# Editing a minibinder against a Salvia Bet v I family protein

A phenylalanine on a helix near the target's C-terminus lay beneath a cluster of nonpolar binder side chains. The target was a Bet v I/Major latex protein domain-containing protein from Salvia, and its partner was a 66-residue minibinder. Nothing was measured in a laboratory: both the structures and the effects of the edits were computed predictions.

Target sequence: MATNKFEVEIELKTSPEKLWRNLKEYVTLFPKAMPDVIERVDVIEGDGRSVGTVYVSTSKPTEMSPVVSIIKERIEVVDDKKKILGYSILESDILEYYKNFKVVIYVGSNPKSDGALVKYTAEFNKANENVVVDLDIYKAFVVKLYMAVDAYLLKV

Starting binder: GQDNKVRITSEDGEARTRTAREAFLAALPKLVDAYVSGALPGFVAAVLAMATDEEKRVFRELLREQ

Co-folded model of the target and the binder:
Amino acid sequence: MATNKFEVEIELKTSPEKLWRNLKEYVTLFPKAMPDVIERVDVIEGDGRSVGTVYVSTSKPTEMSPVVSIIKERIEVVDDKKKILGYSILESDILEYYKNFKVVIYVGSNPKSDGALVKYTAEFNKANENVVVDLDIYKAFVVKLYMAVDAYLLKV
Amino acid sequence: GQDNKVRITSEDGEARTRTAREAFLAALPKLVDAYVSGALPGFVAAVLAMATDEEKRVFRELLREQ
């Protein structure tokens, strides 16, 4: 069973320190950054910050897509010194196609600016040999997610 | 926002640097395919909700060509 992975690097204007300070509060950050997308985030287990936290993000329906969906995630890594946040996906549409889906996010400095450089890494296994669903949608989601976060943080 | 640089590295090690706008536009045909097939409906909805008016227009044009 081969482990697949991809990586997305995203340059932000927000500083790495400001980004990390807010990303650690992910339960409150994401609804504020994406108010048209996220209805709410519910903490199911844990304190909403540290390793072992389980939370569920519930989406808002839109005119183009009336779907309401959830993503349940468990926090696996919080390294304040290295600015690393890691989680595993427990429930999501994506698990129909990819199993053991794990994300690690590294917040670093952009060598060319005062802004952050986000490294978003994903590891997973295909659910079966015949999986053909491309992860470009997921990668597009990640890019839009961090653009929304950057825009929000530049205003506050 | 949409001019921020992104670099996407695939499983085979191929990497492309482009603006966030360019990366999103390149993904639009795949977004249409997922929308039509019902794959990843939550992610499709989220991506569309965050799309610009121009990106939504291109999406609708591609959808009509299906």

That phenylalanine, target Phe141, met Phe43, Ala46, Val47 and Met50 of the binder's second helix. The binder's first strand paired with an acidic target strand bearing Glu7, Glu9 and Glu11, while its first helix lay along the target helix carrying Asp136, Lys144 and Met147. A script made each variant from the best design so far, and edits were carried forward only when predicted binding improved.

## 1. Phe43Trp

Phe43Trp, in the binder's second helix, left predicted affinity about the same. Both rings rested against target Ile71, Tyr138 and Phe141, and tryptophan added hydrogen bonds to target Ser92 and Asp93. The site apparently had room for a larger aromatic group, but the new bonds brought no clear benefit.

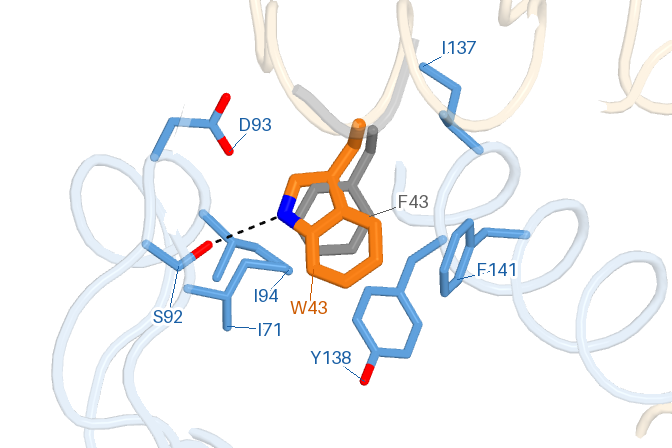
Phe43Trp, with the old side chain in gray, the new one in orange, and target residues including Ser92, Asp93 and Phe141 in blue. Here and below, any dashes link polar atoms that lie close in one sampled model; the description keeps to bonds found in a majority of the models.

## 2. Arg7His

Computed binding held steady with Arg7His in the binder's first strand. The backbone pairing with target Glu9 survived, but arginine's salt bridge to it was lost. Histidine instead touched target Glu9 and hydrogen-bonded to target Glu11, so one polar interaction may have replaced another.

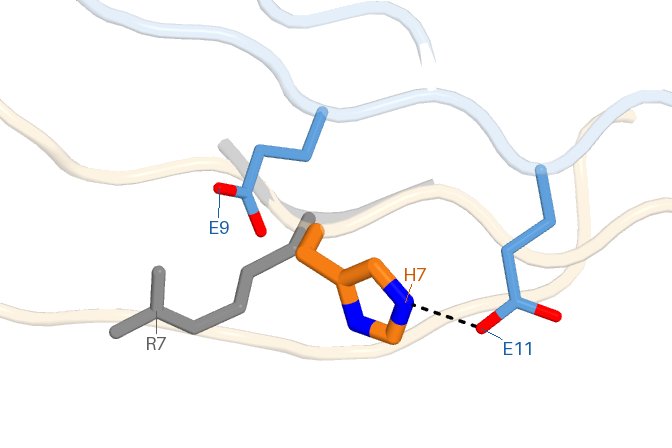
Arg7His beside target Glu9 and Glu11.

## 3. Ala49His

Ala49His, in the second helix, was expected neither to help nor to hurt. Alanine had only grazed target Asp36, Val37 and Thr62. Histidine settled against them and hydrogen-bonded to the Asp36 backbone, a reminder that added contact need not raise predicted affinity.

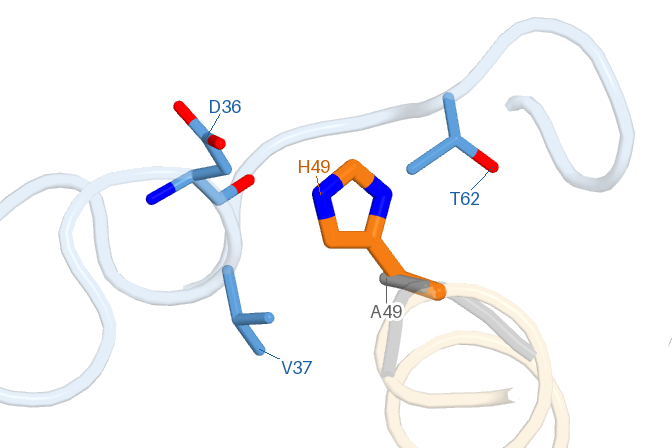
Ala49His near target Asp36, Val37 and Thr62.

## 4. Arg7Phe

With Arg7Phe, predicted affinity decreased. Phenylalanine kept the backbone bond to target Glu9 and lay against that residue, but could not form arginine's salt bridge. A new bridge between binder Glu11 and target Lys139 evidently did not compensate. Since histidine had been tolerated, this acidic surface probably favored a polar partner.

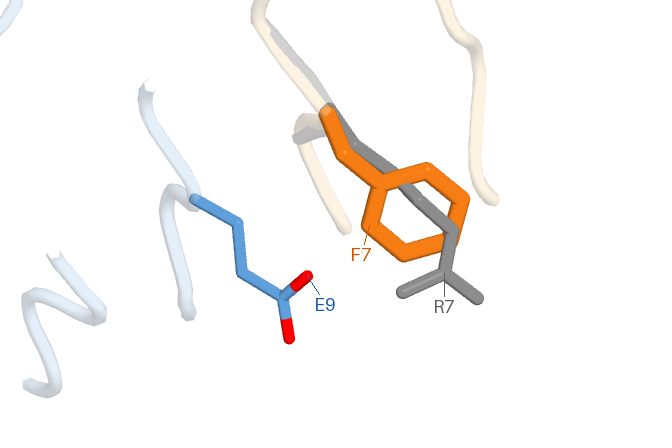
Arg7Phe opposite target Glu9.

## 5. Ile8Lys and Ala49Leu

Together, Ile8Lys and Ala49Leu were predicted to impair binding. In the binder's strand, Ile8 had nestled against target Val8 and Lys139, whereas lysine found no lasting partner, and the neighboring backbone bond from binder Thr9 to target Glu7 disappeared. Binder Leu49 did reach target Val37 and Thr62. A charge in a nonpolar strand position was a plausible cause, although neither edit was tested alone.

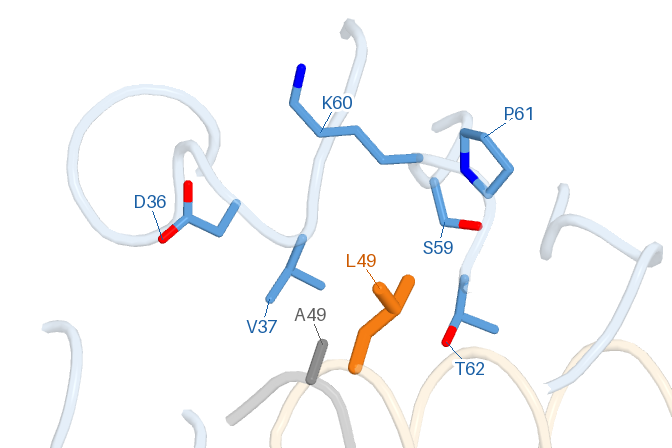
Ala49Leu with target residues including Val37 and Thr62.

## 6. Met50Trp and Glu55Val

Computed binding went down sharply with Met50Trp and Glu55Val. Binder Met50 had touched target Met34, Val37, Phe141 and Lys144; tryptophan exchanged Phe141 and Lys144 for Asp36 and Ala148. In the third helix, valine abolished the salt bridge from binder Glu55 to target Lys144. Both edits thus withdrew partners from the same lysine, and their effects could not be separated.

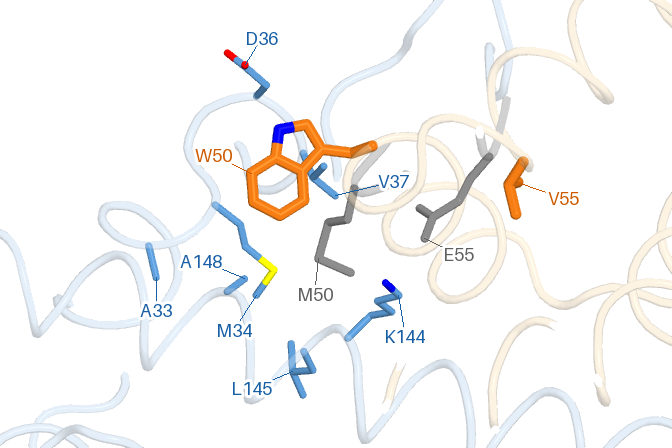
Met50Trp and Glu55Val around target Met34, Val37, Lys144 and Ala148.

## 7. Thr9Ile and Lys56Leu

Pairing Thr9Ile with Lys56Leu made little difference to predicted affinity. Isoleucine preserved the strand's backbone bond to target Glu7 and added packing against target Glu7 and Glu9. In the third helix, leucine gave up lysine's contact with target Met64. The starting binder remained the best design so far.

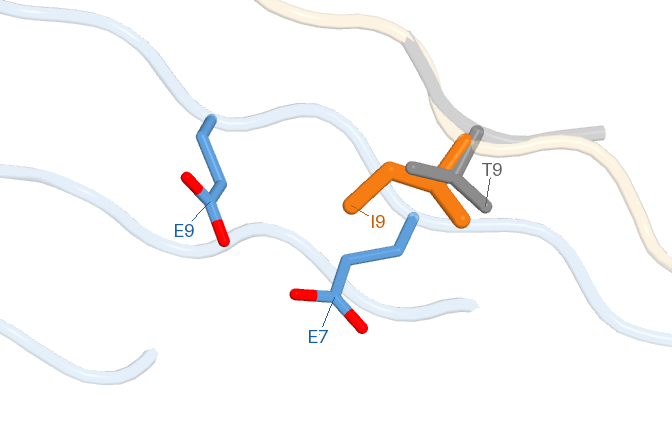
Thr9Ile alongside target Glu7 and Glu9.

## 8. Asn4Gln and Lys56Leu

Predicted affinity increased with Asn4Gln and Lys56Leu. In the loop before the binder's strand, glutamine retained asparagine's hydrogen bonds to target Asp150 and the target Glu11 backbone, as well as its contact with target Met147. Longer by a methylene group, it also reached target Lys13. Binder Leu56 again had no stable contact, which pointed toward glutamine as the cause without proving it. Both edits were carried forward.

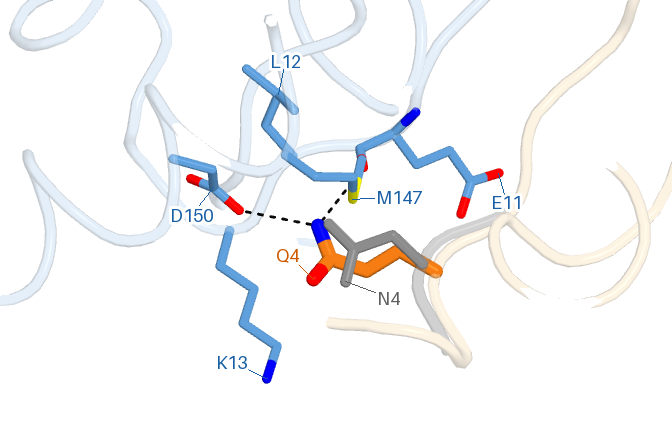
Asn4Gln among target Glu11, Lys13, Met147 and Asp150.

## 9. Leu40Met

Leu40Met, in the loop before the second helix, left computed binding essentially unchanged. Methionine covered target Asp93, Ile94 and Tyr97 as leucine had, but missed Val133, and contacts elsewhere were both gained and lost. Either nonpolar side chain seemed adequate, and leucine stayed.

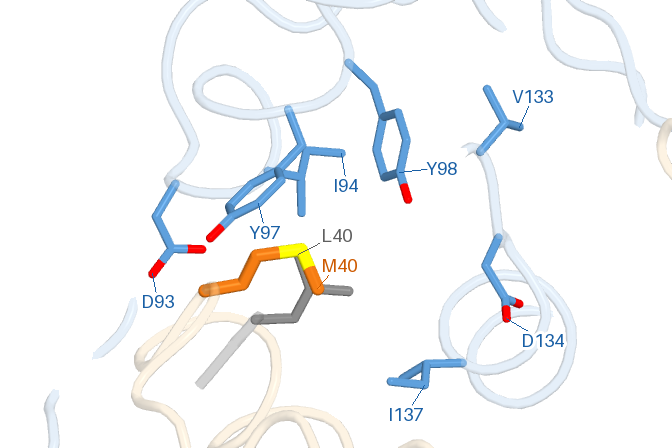
Leu40Met near target Asp93, Ile94, Tyr97 and Val133.

## 10. Arg7Phe

Tried again on the best design so far, Arg7Phe was once more expected to hurt. The backbone bond to target Glu9 persisted while the salt bridge gave way to simple packing. The repeat strengthened the inference that a nonpolar ring was a poor match for this acidic strand.

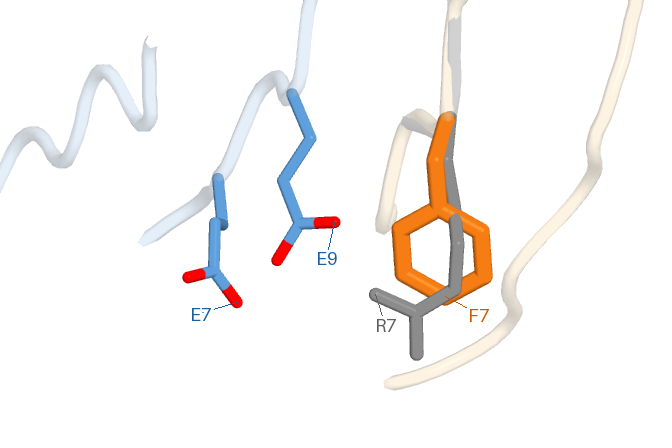
Arg7Phe with target Glu7 and Glu9.

## 11. Gln4Gly

Gln4Gly made computed binding go down. Glycine lost glutamine's hydrogen bonds and its reach to target Lys13, and only brushed target Glu11 and Met147. The side chain probably anchored this end of the binder's strand, and glycine may also have loosened the loop.

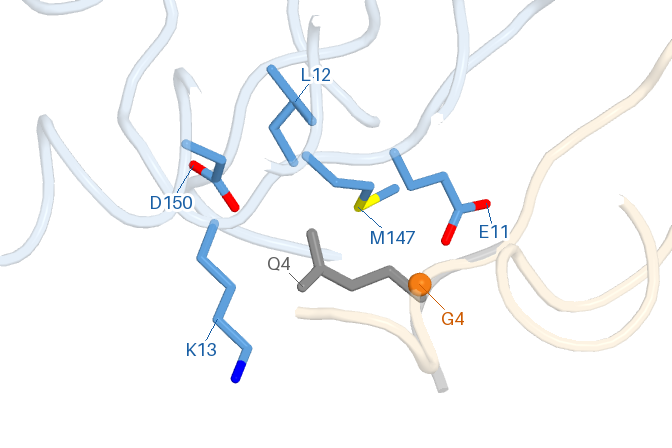
Gln4Gly beside target Glu11, Lys13, Met147 and Asp150.

## 12. Glu11Trp

Glu11Trp, in the binder loop after the strand, was predicted to impair binding. Glutamate had made only glancing contacts, including with target Phe124 and Lys139. Tryptophan lay against target Lys5 and paired with its backbone, while binder Phe43 lost touch with target Asp93. These contacts did not readily explain the decline.

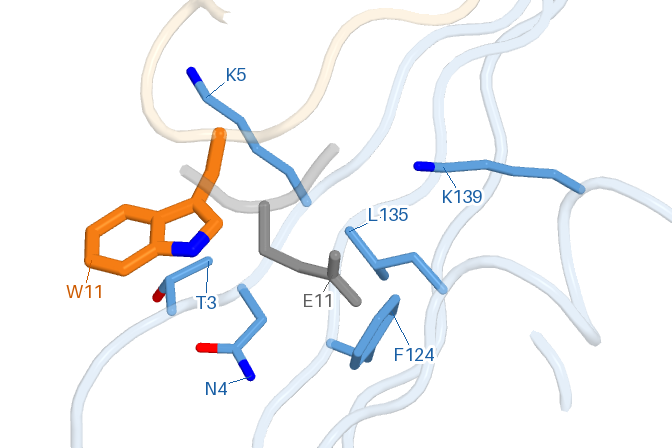
Binder edit Glu11Trp near target Lys5, Phe124 and Lys139.

## 13. Ala27Met and Phe43Gly

Predicted affinity decreased when Ala27Met was combined with Phe43Gly. In the first helix, methionine pressed against target Asp136 and Ala140, which alanine had scarcely reached. Glycine, however, surrendered the ring's contacts with target Ile71, Tyr138 and Phe141. Emptying that hydrophobic site was the likelier cause, though the variant did not isolate it.

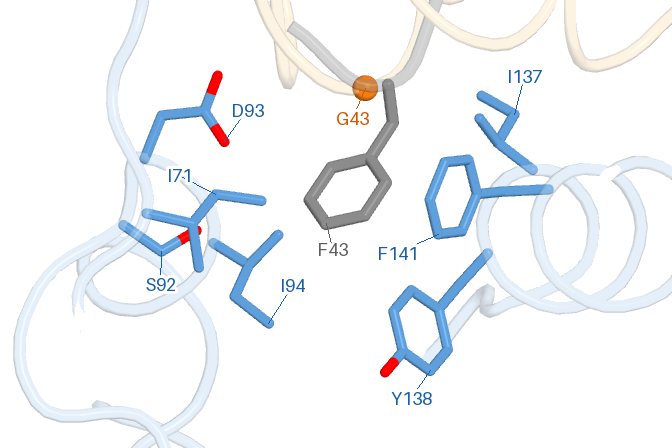
Phe43Gly amid target Ile71, Asp93, Tyr138 and Phe141.

## 14. Phe24Asn

Computed binding went up with Phe24Asn in the first helix. Both side chains contacted target Lys144, but in the second helix binder Ala46 now met target Val37, and binder Val47 met target Ala140. Replacing a bulky ring with a small polar amide may have let the helices sit closer to the target. The edit was kept.

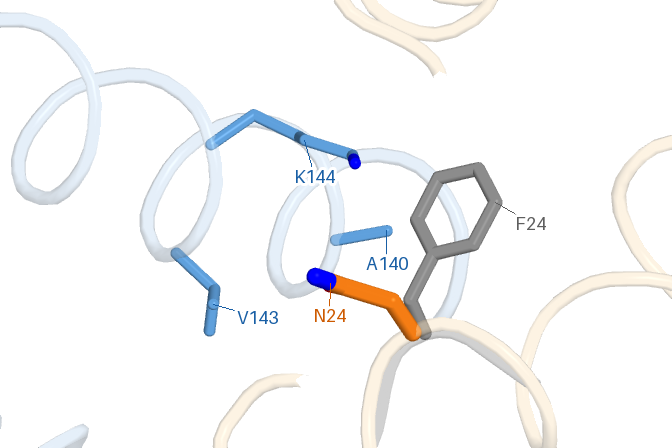
Phe24Asn facing target Ala140, Val143 and Lys144.

## 15. Ala20Val

Ala20Val, one helical turn away, was predicted to improve binding. Valine touched target Met147 as alanine had, and its branched side chain probably covered the nonpolar methionine more fully. Elsewhere, binder Glu11 came to rest on target Phe124. This variant became the best design so far.

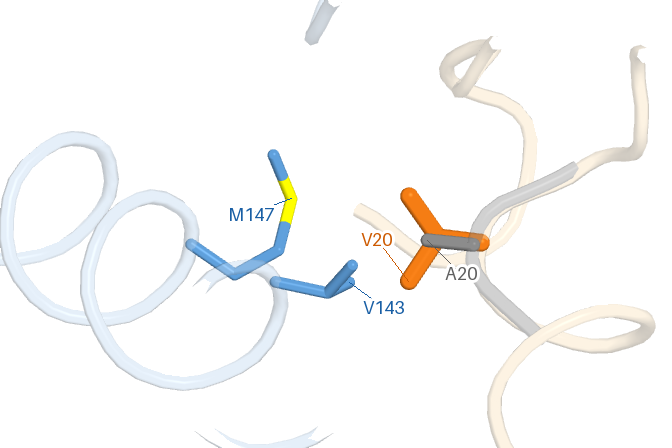
Ala20Val next to target Val143 and Met147.

## 16. Thr9His and Gly42His

The combination of Thr9His and Gly42His was expected to hurt. Both positions kept their backbone hydrogen bonds. Binder His9 added a bond to target Glu7, and His42, early in the second helix, bonded to target Ser69 and touched Ile70 and Ile71. However, the recently gained contacts of binder Glu11 with target Phe124 and binder Ala46 with target Val37 vanished. Either larger side chain might have shifted the binder.

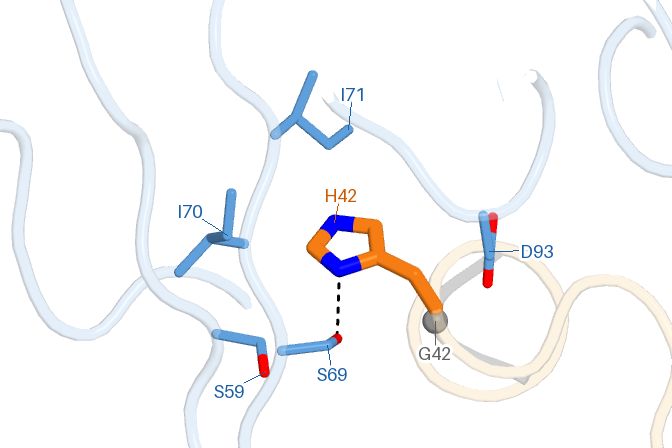
Gly42His near target Ser69, Ile70, Ile71 and Asp93.

## 17. Ala27Lys

Ala27Lys caused a large decrease in predicted affinity. Where alanine had hardly met the target, lysine contacted target Ala140 and formed a salt bridge with target Asp136. Binder Lys30 lost its own bridge to that aspartate, suggesting competition. Farther away, binder Gln4 lost its bond to the target Glu11 backbone and binder Val6 left target Ile10, so the new charge pair may have come at the expense of the overall fit.

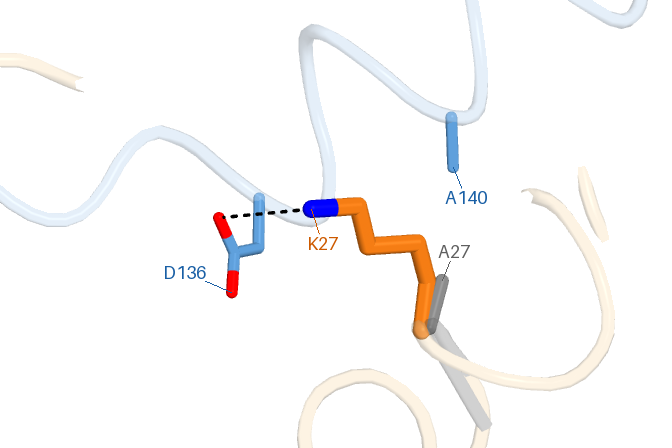
Ala27Lys opposite target Asp136 and Ala140.

## 18. Tyr35Ile

With Tyr35Ile in the first helix, computed binding went down steeply. Tyrosine had only skimmed target Met64, and isoleucine made no persistent contact, a local change that hardly explained the outcome. Binder Gln4 also lost its bond to the target backbone and binder Glu11 left target Phe124, so tyrosine may have supported the binder's shape or orientation.

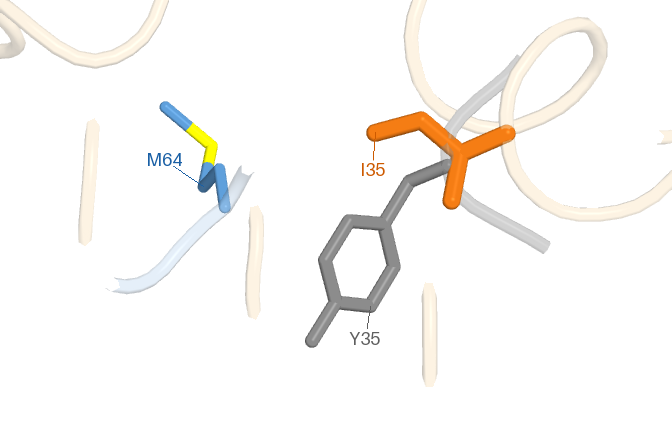
Tyr35Ile with target Met64.

## The final design

The best design overall was variant 15, which carried Asn4Gln, Ala20Val, Phe24Asn and Lys56Leu. Its predicted binding was far better than that of the starting binder, and its interface was modelled with confidence.

Final binder: GQDQKVRITSEDGEARTRTVREANLAALPKLVDAYVSGALPGFVAAVLAMATDEELRVFRELLREQ

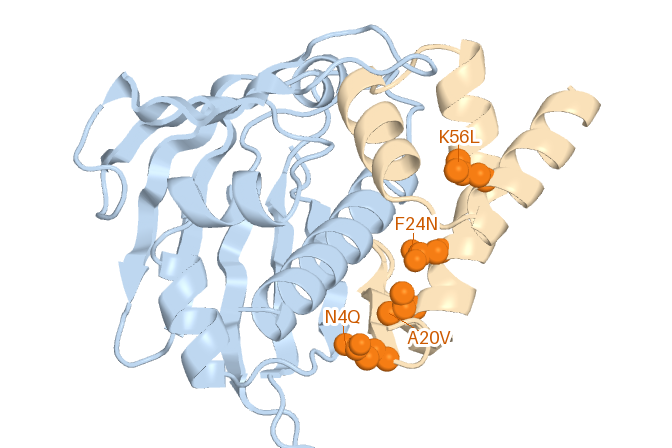
The final complex, with the target in pale blue, the binder in pale orange, and side chains that differ from the start as orange spheres.

## What this target wants from a binder

Along the target's acidic strand, the predictions favored backbone pairing through binder positions 5, 7 and 9, with a polar side chain such as arginine or histidine at 7. Nonpolar Val6 and Ile8 supplied the packing between them, and a hydrogen-bonding amide at binder position 4 reached target Asp150.

Around target Phe141, the favored surface was hydrophobic: an aromatic ring at binder position 43, supported by Ala46, Val47 and Met50, with leucine or methionine at 40 covering target Ile94 and Tyr97. In the binder's first helix, the predictions preferred valine at 20 and asparagine at 24, and alanine remained the best residue tried at 27. Salt bridges flanked this surface, from binder Lys30 to target Asp134 and Asp136, and from binder Glu55 to target Lys144.

The predictions disfavored glycine at binder position 4, phenylalanine at 7, tryptophan at 11 and, most strongly, lysine at 27 or isoleucine at 35. Other warnings applied only to pairs: Ile8Lys with Ala49Leu, Ala27Met with Phe43Gly, Thr9His with Gly42His, and especially Met50Trp with Glu55Val. Overall, they favored edits that preserved the strand pairing, the hydrophobic cluster and its flanking salt bridges over those that gained a local contact while disturbing the rest.